The target is a PIN domain-containing protein from Rhodobacterales: MKAVLDACVLYPTVLREILQGAAAAGLYDPVFSERILREWVLATAKLGADAPATAVGEAATLRAAFPRALTRERPEIEARLLLPDPNDVHVLATAIASGADAIVTFNAQDFPGHVLAAEGIARKPEILFRPPDEGL

The starting binder is an antibody Fv: VH: DVHLQESGPGLVKPSQSLSLTCYVTGYSIIYIDSLTWIRQFPGNKLEWMGYINLDGGTTYNPSLKNRISITRDTSKNQFFLKLNSVTAEDTASYYCAAQTSDGYYDNYYWGQGTTLTVSS VL: QIVLTQSPAIMSASPGEKVTLTCSASSTVNSPFLYWYQQKPGSSPKLWIYSASKLESGVPARFSGSGSGTSYSLTISSLEAEDGASYFCHQIKGKISTFGGGTKLEIK

Predicted structure:
């Protein structure tokens, strides 16, 4: 399975390390863009003045660990897409450009299933690494 | 199936805080992608209040942003709505609605609703 | 914030009639995120139409949706008694969700 990692799932350190470990174990192939990494880094500013510099180093480590995961930004794909928040369109465009099977994100409301399904893309929460708890 | 039931005090005095609980059964809330609060006024008008995502991130209706808080407690399998400084205009039926995914499509489950009256 | 106007608030029609309900937006709405809900008395709203024109599972084929930009409609090609309900349009833009005031459809 090839899956785009949204910035919101890279931001929490514990989740990022779980997702990295699963990718290193061959459970899925991660995908991201420079804009996704930049959004992650910028989001850390609210943690303190030094947090973005730490996040730059962490992003560099992520690039080095998964050199094939980096996907070029595709403005021509973005131009045809529509989401509830236009600032999320680049994530969907990255999924389309890379031939990803899924997007891993917490932002369910911003990635409506009927829009993603039209592109053959699933939305996956971080629960990829937990057993489903169905209807008990 | 996800079952949702709202619960609250039924009556709140003006200037106090309204607190509601969304009880979830048959499903662990750690797998609920988002939980939305909606209210319906006398006269049937619907108002979207806000939602909480799986990571705890919230988005609120700008008309409520200084008064509203949506939270959850995974150990209790519950979601919460708090609305401060209520007036008679906050009298409504309150619904919680859960969003889940089956891979490609979203599924939405609505609670039965609970009526809350703001009166002296 | 986008205002959705549904007028009139109450509409009456007889079984077999074609009924069209309208929803006007104060500014452009994105059709993929334009929805219609049906609500019967005593029940929570149910998603009826999504993406302006696509029927939710279980919705009878006599229902259809259309429109773009600021003007949307829900049409019932031949009214059935069971279609008496309130109908609400709903849109999402910029993460903000708004509902129309609803039209109560009464069966004569």
């Amino acid at each position: 399975m090839k899956a785009v990692l949204d910035a919101c799932v890279l931001y929490p350190t514990v989740l990022r390390e779980i997702l990295q470990g699963a990718a290193a174990a061959g459970l899925y192939d991660p995908v991201f863009s420079e804009r996704i990494l930049r959004e992650w880094v910028l989001a850390t500013a609210k943690l303190g003045a030094d947090a973005p510099a730490t996040a730059v180093g962490e992003a560099a480590t992520l690039r080095a660990a998964f050199p094939r995961a980096l996907t070029r930004e595709r403005p021509e794909i973005e131009a045809r897409l529509l989401l509830p928040d236009p600032n999320d369109v680049h994530v969907l465009a990255t999924a389309i450009a890379s031939g990803a099977d899924a997007i891993v994100t917490f932002n369910a409301q911003d990635f409506p299933g009927h829009v993603l399904a039209a592109e053959g893309i699933a939305r996956k929460p971080e629960i990829l690494f937990r057993p489903p708890d169905e209807g008990l | 199936d996800v079952h949702l039931q709202e619960s609250g005090p039924g009556l709140v005095k003006p200037s106090q805080s309204l607190s509601l609980t969304c009880y979830v059964t048959g499903y662990s809330i750690i797998y609920i992608d988002s939980l939305t609060w909606i209210r319906q006024f006398p006269g049937n008008k619907l108002e979207w209040m806000g939602y909480i995502n799986l990571d705890g991130g919230t988005t609120y209706n700008p008309s409520l942003k200084n008064r509203i808080s949506i939270t959850r407690d995974t150990s209790k399998n519950q979601f919460f709505l708090k609305l401060n400084s209520v007036t008679a205009e906050d009298t409504a039926s309150y619904y919680c609605a859960a969003q889940t995914s089956d891979g490609y499509y979203d599924n939405y489950y609505w609670g039965q609703g609970t009526t809350l009256t703001v009166s002296s | 914030q986008i205002v959705l106007t549904q007028s009139p608030a109450i509409m009456s029609a007889s079984p077999g009639e074609k009924v069209t309900l309208t929803c006007s937006a104060s500014s452009t709405v994105n059709s993929p995120f334009l929805y219609w809900y049906q609500q019967k008395p005593g029940s929570s709203p149910k998603l009826w139409i999504y993406s302006a024109s696509k029927l939710e599972s279980g919705v009878p084929a006599r229902f259809s949706g259309s429109g773009s930009g600021t003007s949307y409609s829900l049409t019932i090609s031949s009214l059935e008694a069971e279609d008496g309900a309130s109908y609400f349009c709903h849109q999402i833009k910029g993460k903000i969700s708004t509902f129309g005031g609803g039209t109560k459809l009464e069966i004569k």

The site takes in the target's Leu82 to Asp85 loop and a stretch of helix, loop and strand from Phe106 to Ile127. Binder residues are marked HC (heavy chain) or LC (light chain), and unmarked residues belong to the target. Numbering is sequential along each chain. All structures, and all verdicts on whether binding rises, falls or holds, are computed rather than measured.

Problem 1. LC P32R replaces a CDR-L1 proline that rests against Leu82 and hydrogen-bonds to His114 through its backbone. Is the mutation predicted to be deleterious to binding?

Solution. Yes, severely, and the starting design stays. No reliable bound structure emerges, so the cause is uncertain. The loop may depend on proline's compact, rigid ring.

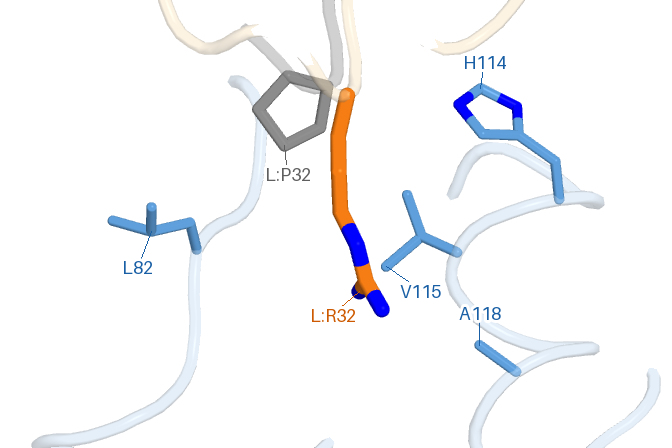
LC P32R near Leu82 and His114, with the old side chain gray, the new one orange and target residues blue. Here and below, any dashes link polar atoms that lie close in one sampled model; only those that persist from model to model count as bonds in the text.

Problem 2. HC I30F changes a CDR-H1 residue that grazes Ile127, and LC Y35T a CDR-L1 residue lying against His114. Do they make a better or a worse predicted binder?

Solution. A far worse one, which cannot be placed on the target with confidence. Losing the ring beside His114 or adding bulk near Ile127 could be responsible.

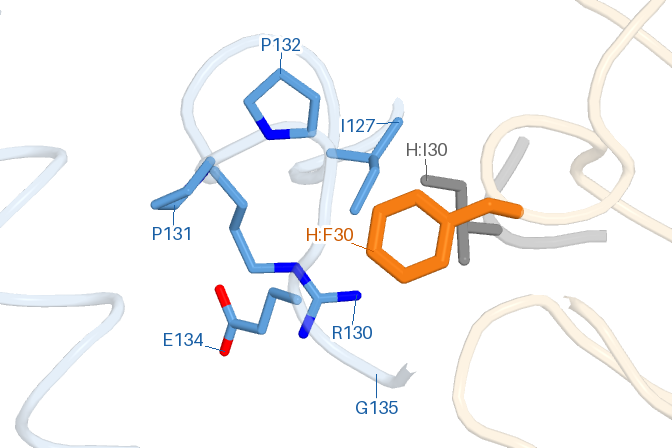
HC I30F near Ile127, Arg130 and Pro131.

Problem 3. HC D33E lengthens a CDR-H1 acid that touches Ala108 and forms a salt bridge with Arg123. Is the binder expected to attach better than before?

Solution. Yes, and this variant becomes the best design so far. Glutamate keeps both contacts, while HC Tyr31 shifts from Ile127 to Phe129. The extra methylene may let the loop settle differently, though the contacts do not clearly explain the gain.

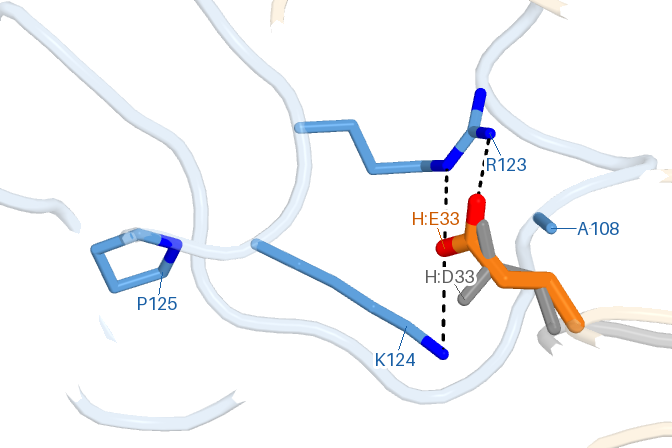
HC D33E near Ala108 and Arg123.

Problem 4. HC Y51W enlarges a CDR-H2 aromatic residue that leans on Gln109. Is this predicted to harm binding?

Solution. Yes, greatly, and tyrosine is retained. There is no trustworthy model of the complex, but the larger indole may not fit beside Gln109.

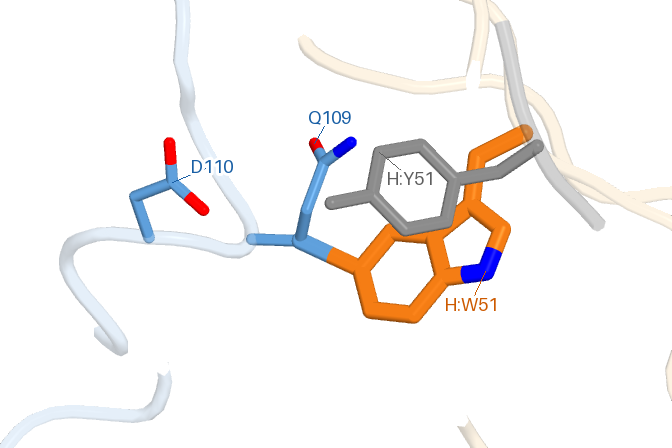
HC Y51W near Gln109 and Asp110.

Problem 5. HC D106Y replaces a CDR-H3 acid that pairs with Arg123 and hydrogen-bonds to the Gly113 backbone. LC K95N replaces a CDR-L3 lysine that pairs with Asp110, touches Asp85 and shares a backbone hydrogen bond with Pro84. Is modelled binding better or worse?

Solution. Much worse, with no dependable bound arrangement, and neither mutation is kept. Each removes a charge that complements the target, a plausible cause, although their shares cannot be separated.

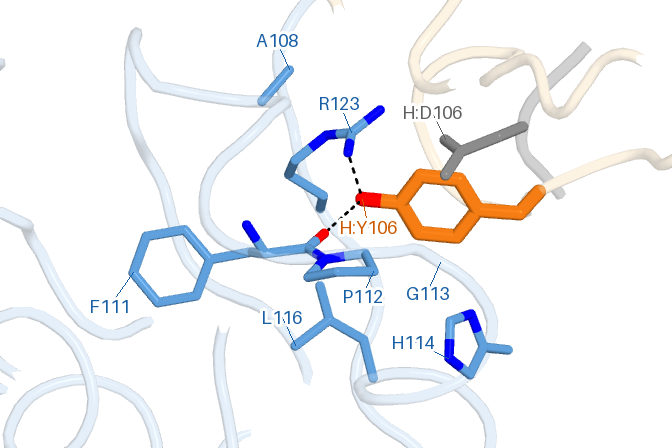
HC D106Y near Gly113 and Arg123.

Problem 6. HC Y31W alters a CDR-H1 tyrosine touching Phe129, and LC Y50S a framework tyrosine touching His114. Does the binder attach better in the prediction?

Solution. No, it attaches less well, so both tyrosines stay. HC Trp31 meets Ile127 and Leu128, while LC Ser50 makes no lasting contact. LC Phe33 now reaches His114, but perhaps cannot replace the lost ring. The tryptophan could also contribute to the decline.

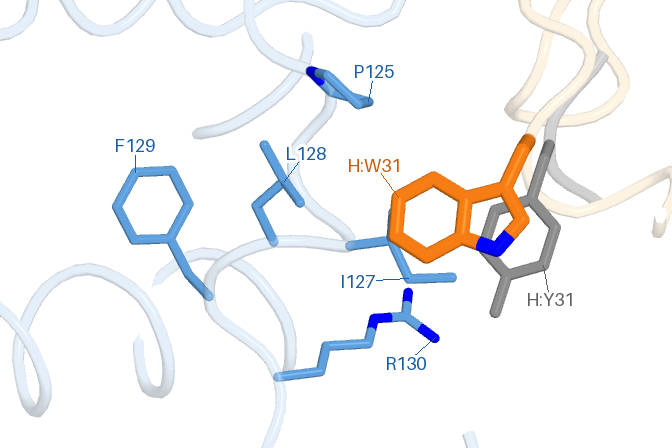
HC Y31W near Ile127, Leu128 and Phe129.

Problem 7. HC Y51E puts an acid in place of the tyrosine against Gln109. Is its computed effect on binding deleterious?

Solution. Yes, strongly, and the variant is dropped. Its position on the target is unresolved. Glutamate gives up the ring and may be repelled by Asp110. Together with the tryptophan result, this suggests that both size and chemistry matter here.

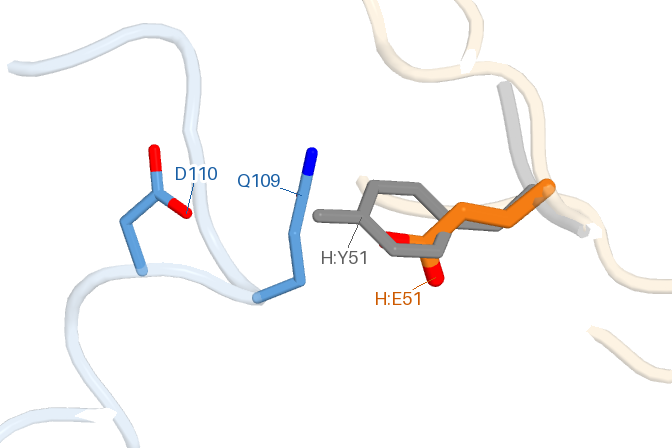
HC Y51E near Gln109 and Asp110.

Problem 8. HC L54I reshapes a CDR-H2 leucine contacting Phe106 and Phe129, while LC P32L replaces the proline at Leu82 and His114. Is the result a better or a worse predicted binder?

Solution. A far worse one, and it is set aside. HC Ile54 keeps only Phe106. LC Leu32 holds the backbone bond to His114 but loses Leu82, and LC Lys95 loses its backbone bond to Pro84. This fits the idea that proline positions the light chain against that target loop, though neither mutation is tested alone.

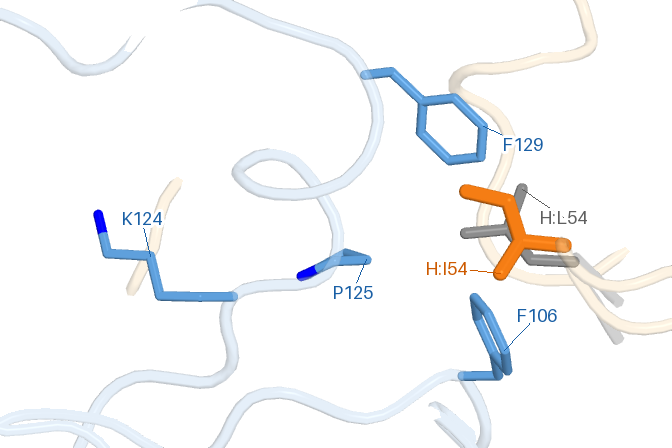
HC L54I near Phe106 and Phe129.

Problem 9. HC E33D shortens the acid at Ala108 and Arg123 to its original length, and HC L54R replaces the leucine against Phe106 and Phe129. Is attachment expected to improve?

Solution. Yes, and this is now the best design so far. HC Asp33 keeps both contacts. HC Arg54 lies along Pro125 and Ile127 and forms a salt bridge with Glu126. HC Ile30 and HC Tyr31 settle on Ile127, the latter leaving Phe129. Only the arginine now differs from the start, so it accounts for the gain over that design, probably through the new charge pair.

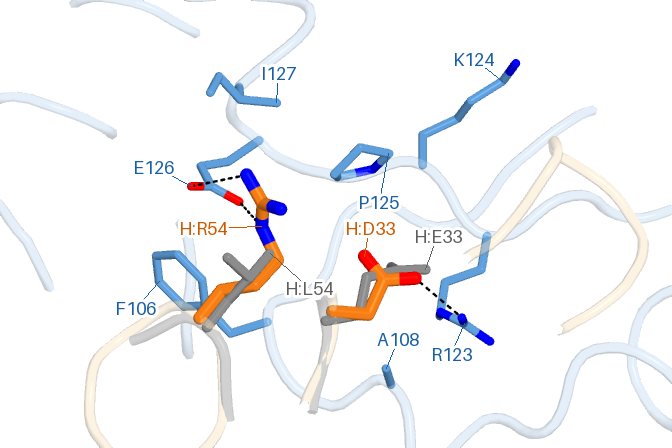
HC E33D and HC L54R near Ala108, Arg123, Pro125 and Glu126.

Problem 10. HC L35I changes a CDR-H1 residue with no persistent target contact. LC F33L shrinks a CDR-L1 side chain spanning Leu82, Leu83, Pro84, Pro112 and Val115. Is the pair predicted to be deleterious?

Solution. No, it is advantageous, and both mutations are carried forward. HC Ile35 still has no stable contact, LC Leu33 keeps just Leu83 and Pro84, and LC Lys95 loses a salt bridge with Asp85. In CDR-H3, however, HC Gln99 gains a hydrogen bond to the Ala108 backbone, and HC Tyr105 meets His114 and Ala117. Either mutation may help that loop seat more closely.

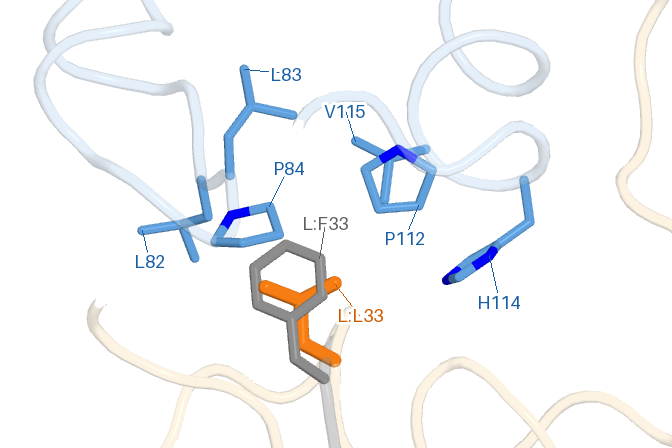
LC F33L near Leu83, Pro84, Pro112 and Val115.

Problem 11. In CDR-H2, HC Y51T replaces the tyrosine on Gln109 and HC D55W the aspartate on Phe106. Do they strengthen or weaken computed binding?

Solution. They weaken it greatly and are discarded. HC Thr51 still touches Gln109, and HC Trp55 reaches Pro12 and Leu15 as well as Phe106. Yet HC Ser34 loses its hold on Gln109, hydrogen bond included, and HC Ile30 leaves Ile127. The added hydrophobic contact apparently cannot repay the disruption around Gln109.

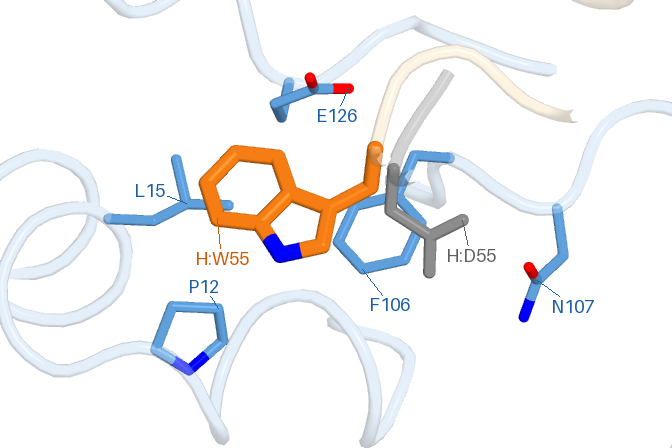
HC D55W near Pro12, Leu15 and Phe106.

Problem 12. HC D33I replaces the acid touching Ala108 and paired with Arg123, and HC R54F the arginine touching Pro125 and paired with Glu126. Does the modelled binder attach better afterwards?

Solution. No, far less well, so both charges stay. HC Ile33 has no consistent partner, and HC Phe54 turns to Phe106. HC Tyr51 gains a hydrogen bond to Asp110, but HC Gln99 loses its bond to Ala108, and HC Tyr104 leaves Ala117 and Ile121. The missing salt bridges are the likeliest cause.

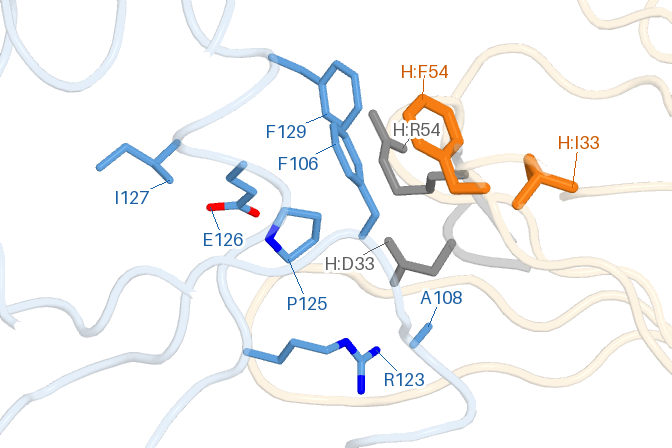
HC R54F and HC D33I near Phe106, Arg123 and Glu126.

Problem 13. LC L33F restores phenylalanine where leucine touches Leu83 and Pro84. LC K95R replaces the lysine engaging Pro84, Asp85 and Asp110. Is this deleterious to predicted binding?

Solution. No, it is about neutral, and the best design so far is unchanged. LC Phe33 adds Leu82, Pro112, His114 and Val115, while LC Arg95 keeps lysine's contacts and adds a salt bridge with Asp85. Meanwhile the HC Gln99 bond to Ala108 and the HC Tyr105 contacts disappear. Light-chain gains seem to be offset in CDR-H3.

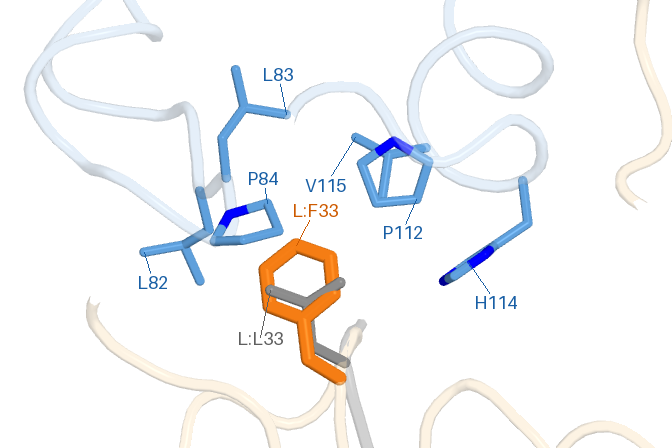
LC L33F near Leu82, Pro84, Pro112 and His114.

Problem 14. HC S34I replaces a CDR-H1 serine that nestles against Gln109 and hydrogen-bonds to it. Does this make a better or a worse predicted binder?

Solution. A much worse one, and serine stays. Isoleucine touches Ala108 and Gln109 but has no hydroxyl to offer. HC Thr36 also loses its hydrogen bond to Gln109, and HC Gln99 loses Ala108. Despite light-chain gains at Pro112 and Asp85, the branched side chain probably pries open a close polar fit.

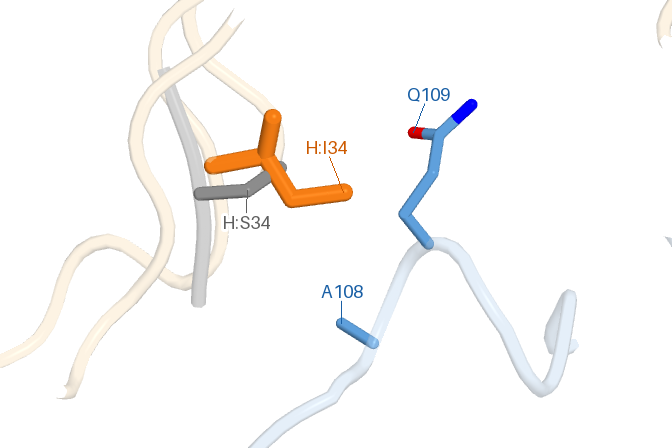
HC S34I near Ala108 and Gln109.

Problem 15. HC D33I, this time alone, replaces the aspartate at Ala108 and Arg123. Is the binder expected to attach more firmly?

Solution. No, much less firmly, and aspartate is kept. Isoleucine touches Ala108 but cannot pair with Arg123. Other contacts rearrange, with HC Gln99 moving its hydrogen bond from Ala108 to Gln109 and HC Ile30 leaving Ile127. This mutation is damaging even with HC Arg54 present. Since both aspartate and glutamate serve here, negative charge appears to be what counts.

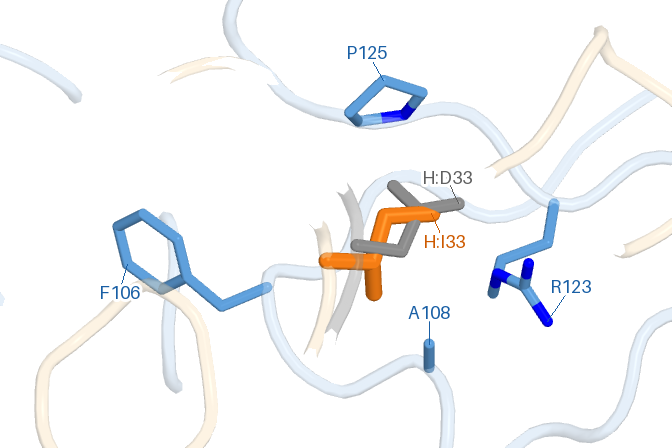
HC D33I near Ala108 and Arg123.

Problem 16. HC Y105W enlarges the CDR-H3 ring against His114 and Ala117, and LC S51N replaces a CDR-L2 serine hydrogen-bonded to His114. Are they predicted to impair binding?

Solution. No, it stays comparable, and the variant is not adopted. HC Trp105 keeps His114 but not Ala117, LC Asn51 only brushes His114, and HC Gln99 loses its bond to Ala108. The contacts do not explain why these losses cost so little.

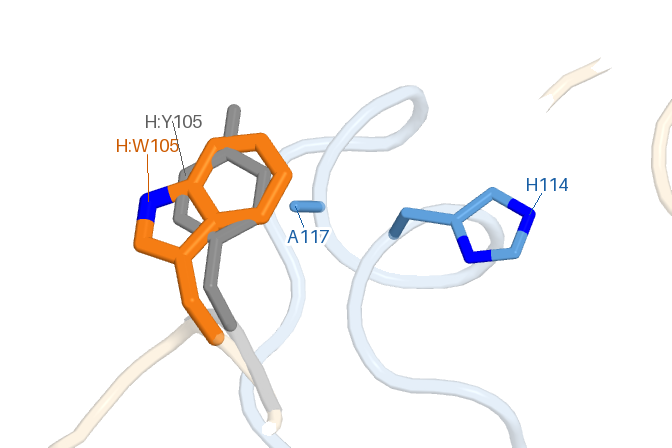
HC Y105W near His114 and Ala117.

The best design overall is the variant from Problem 10, carrying HC L35I, HC L54R and LC F33L. It is predicted to bind far better than the start, and its modelled interface is confident.

Its sequence is: VH: DVHLQESGPGLVKPSQSLSLTCYVTGYSIIYIDSITWIRQFPGNKLEWMGYINRDGGTTYNPSLKNRISITRDTSKNQFFLKLNSVTAEDTASYYCAAQTSDGYYDNYYWGQGTTLTVSS VL: QIVLTQSPAIMSASPGEKVTLTCSASSTVNSPLLYWYQQKPGSSPKLWIYSASKLESGVPARFSGSGSGTSYSLTISSLEAEDGASYFCHQIKGKISTFGGGTKLEIK

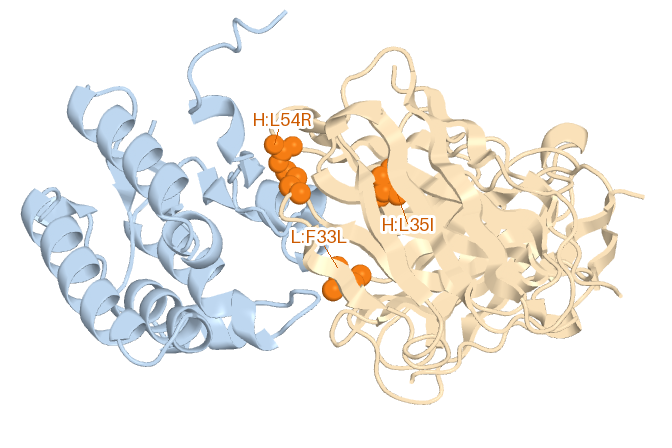
The final complex, with the target pale blue, the binder pale orange and side chains that differ from the start as orange spheres.

Against this target, the predictions favor complementary charges: an acid at HC 33 facing Arg123 and arginine at HC 54 facing Glu126. On the evidence of paired mutations, they also favor keeping HC Asp106 beside Arg123 and lysine or arginine at LC 95 beside Asp110. Around Gln109, they favor the small hydroxyl side chains of HC Ser34 and HC Thr36, together with tyrosine at HC 51.

Along Leu82 to Pro84, the preferred design keeps LC Pro32 and has leucine at LC 33, whose benefit is seen only together with HC Ile35. Aromatic rings at LC 35, LC 50 and HC 105 surround His114, while HC Tyr104, never mutated, covers Ala117 and Gly120 to Ala122.

The predictions disfavor trading the paired charges for uncharged side chains, crowding Gln109, replacing the CDR-L1 proline and, less certainly, removing the light-chain tyrosines at His114. They give no reason to add hydrophobic bulk at the expense of these polar contacts.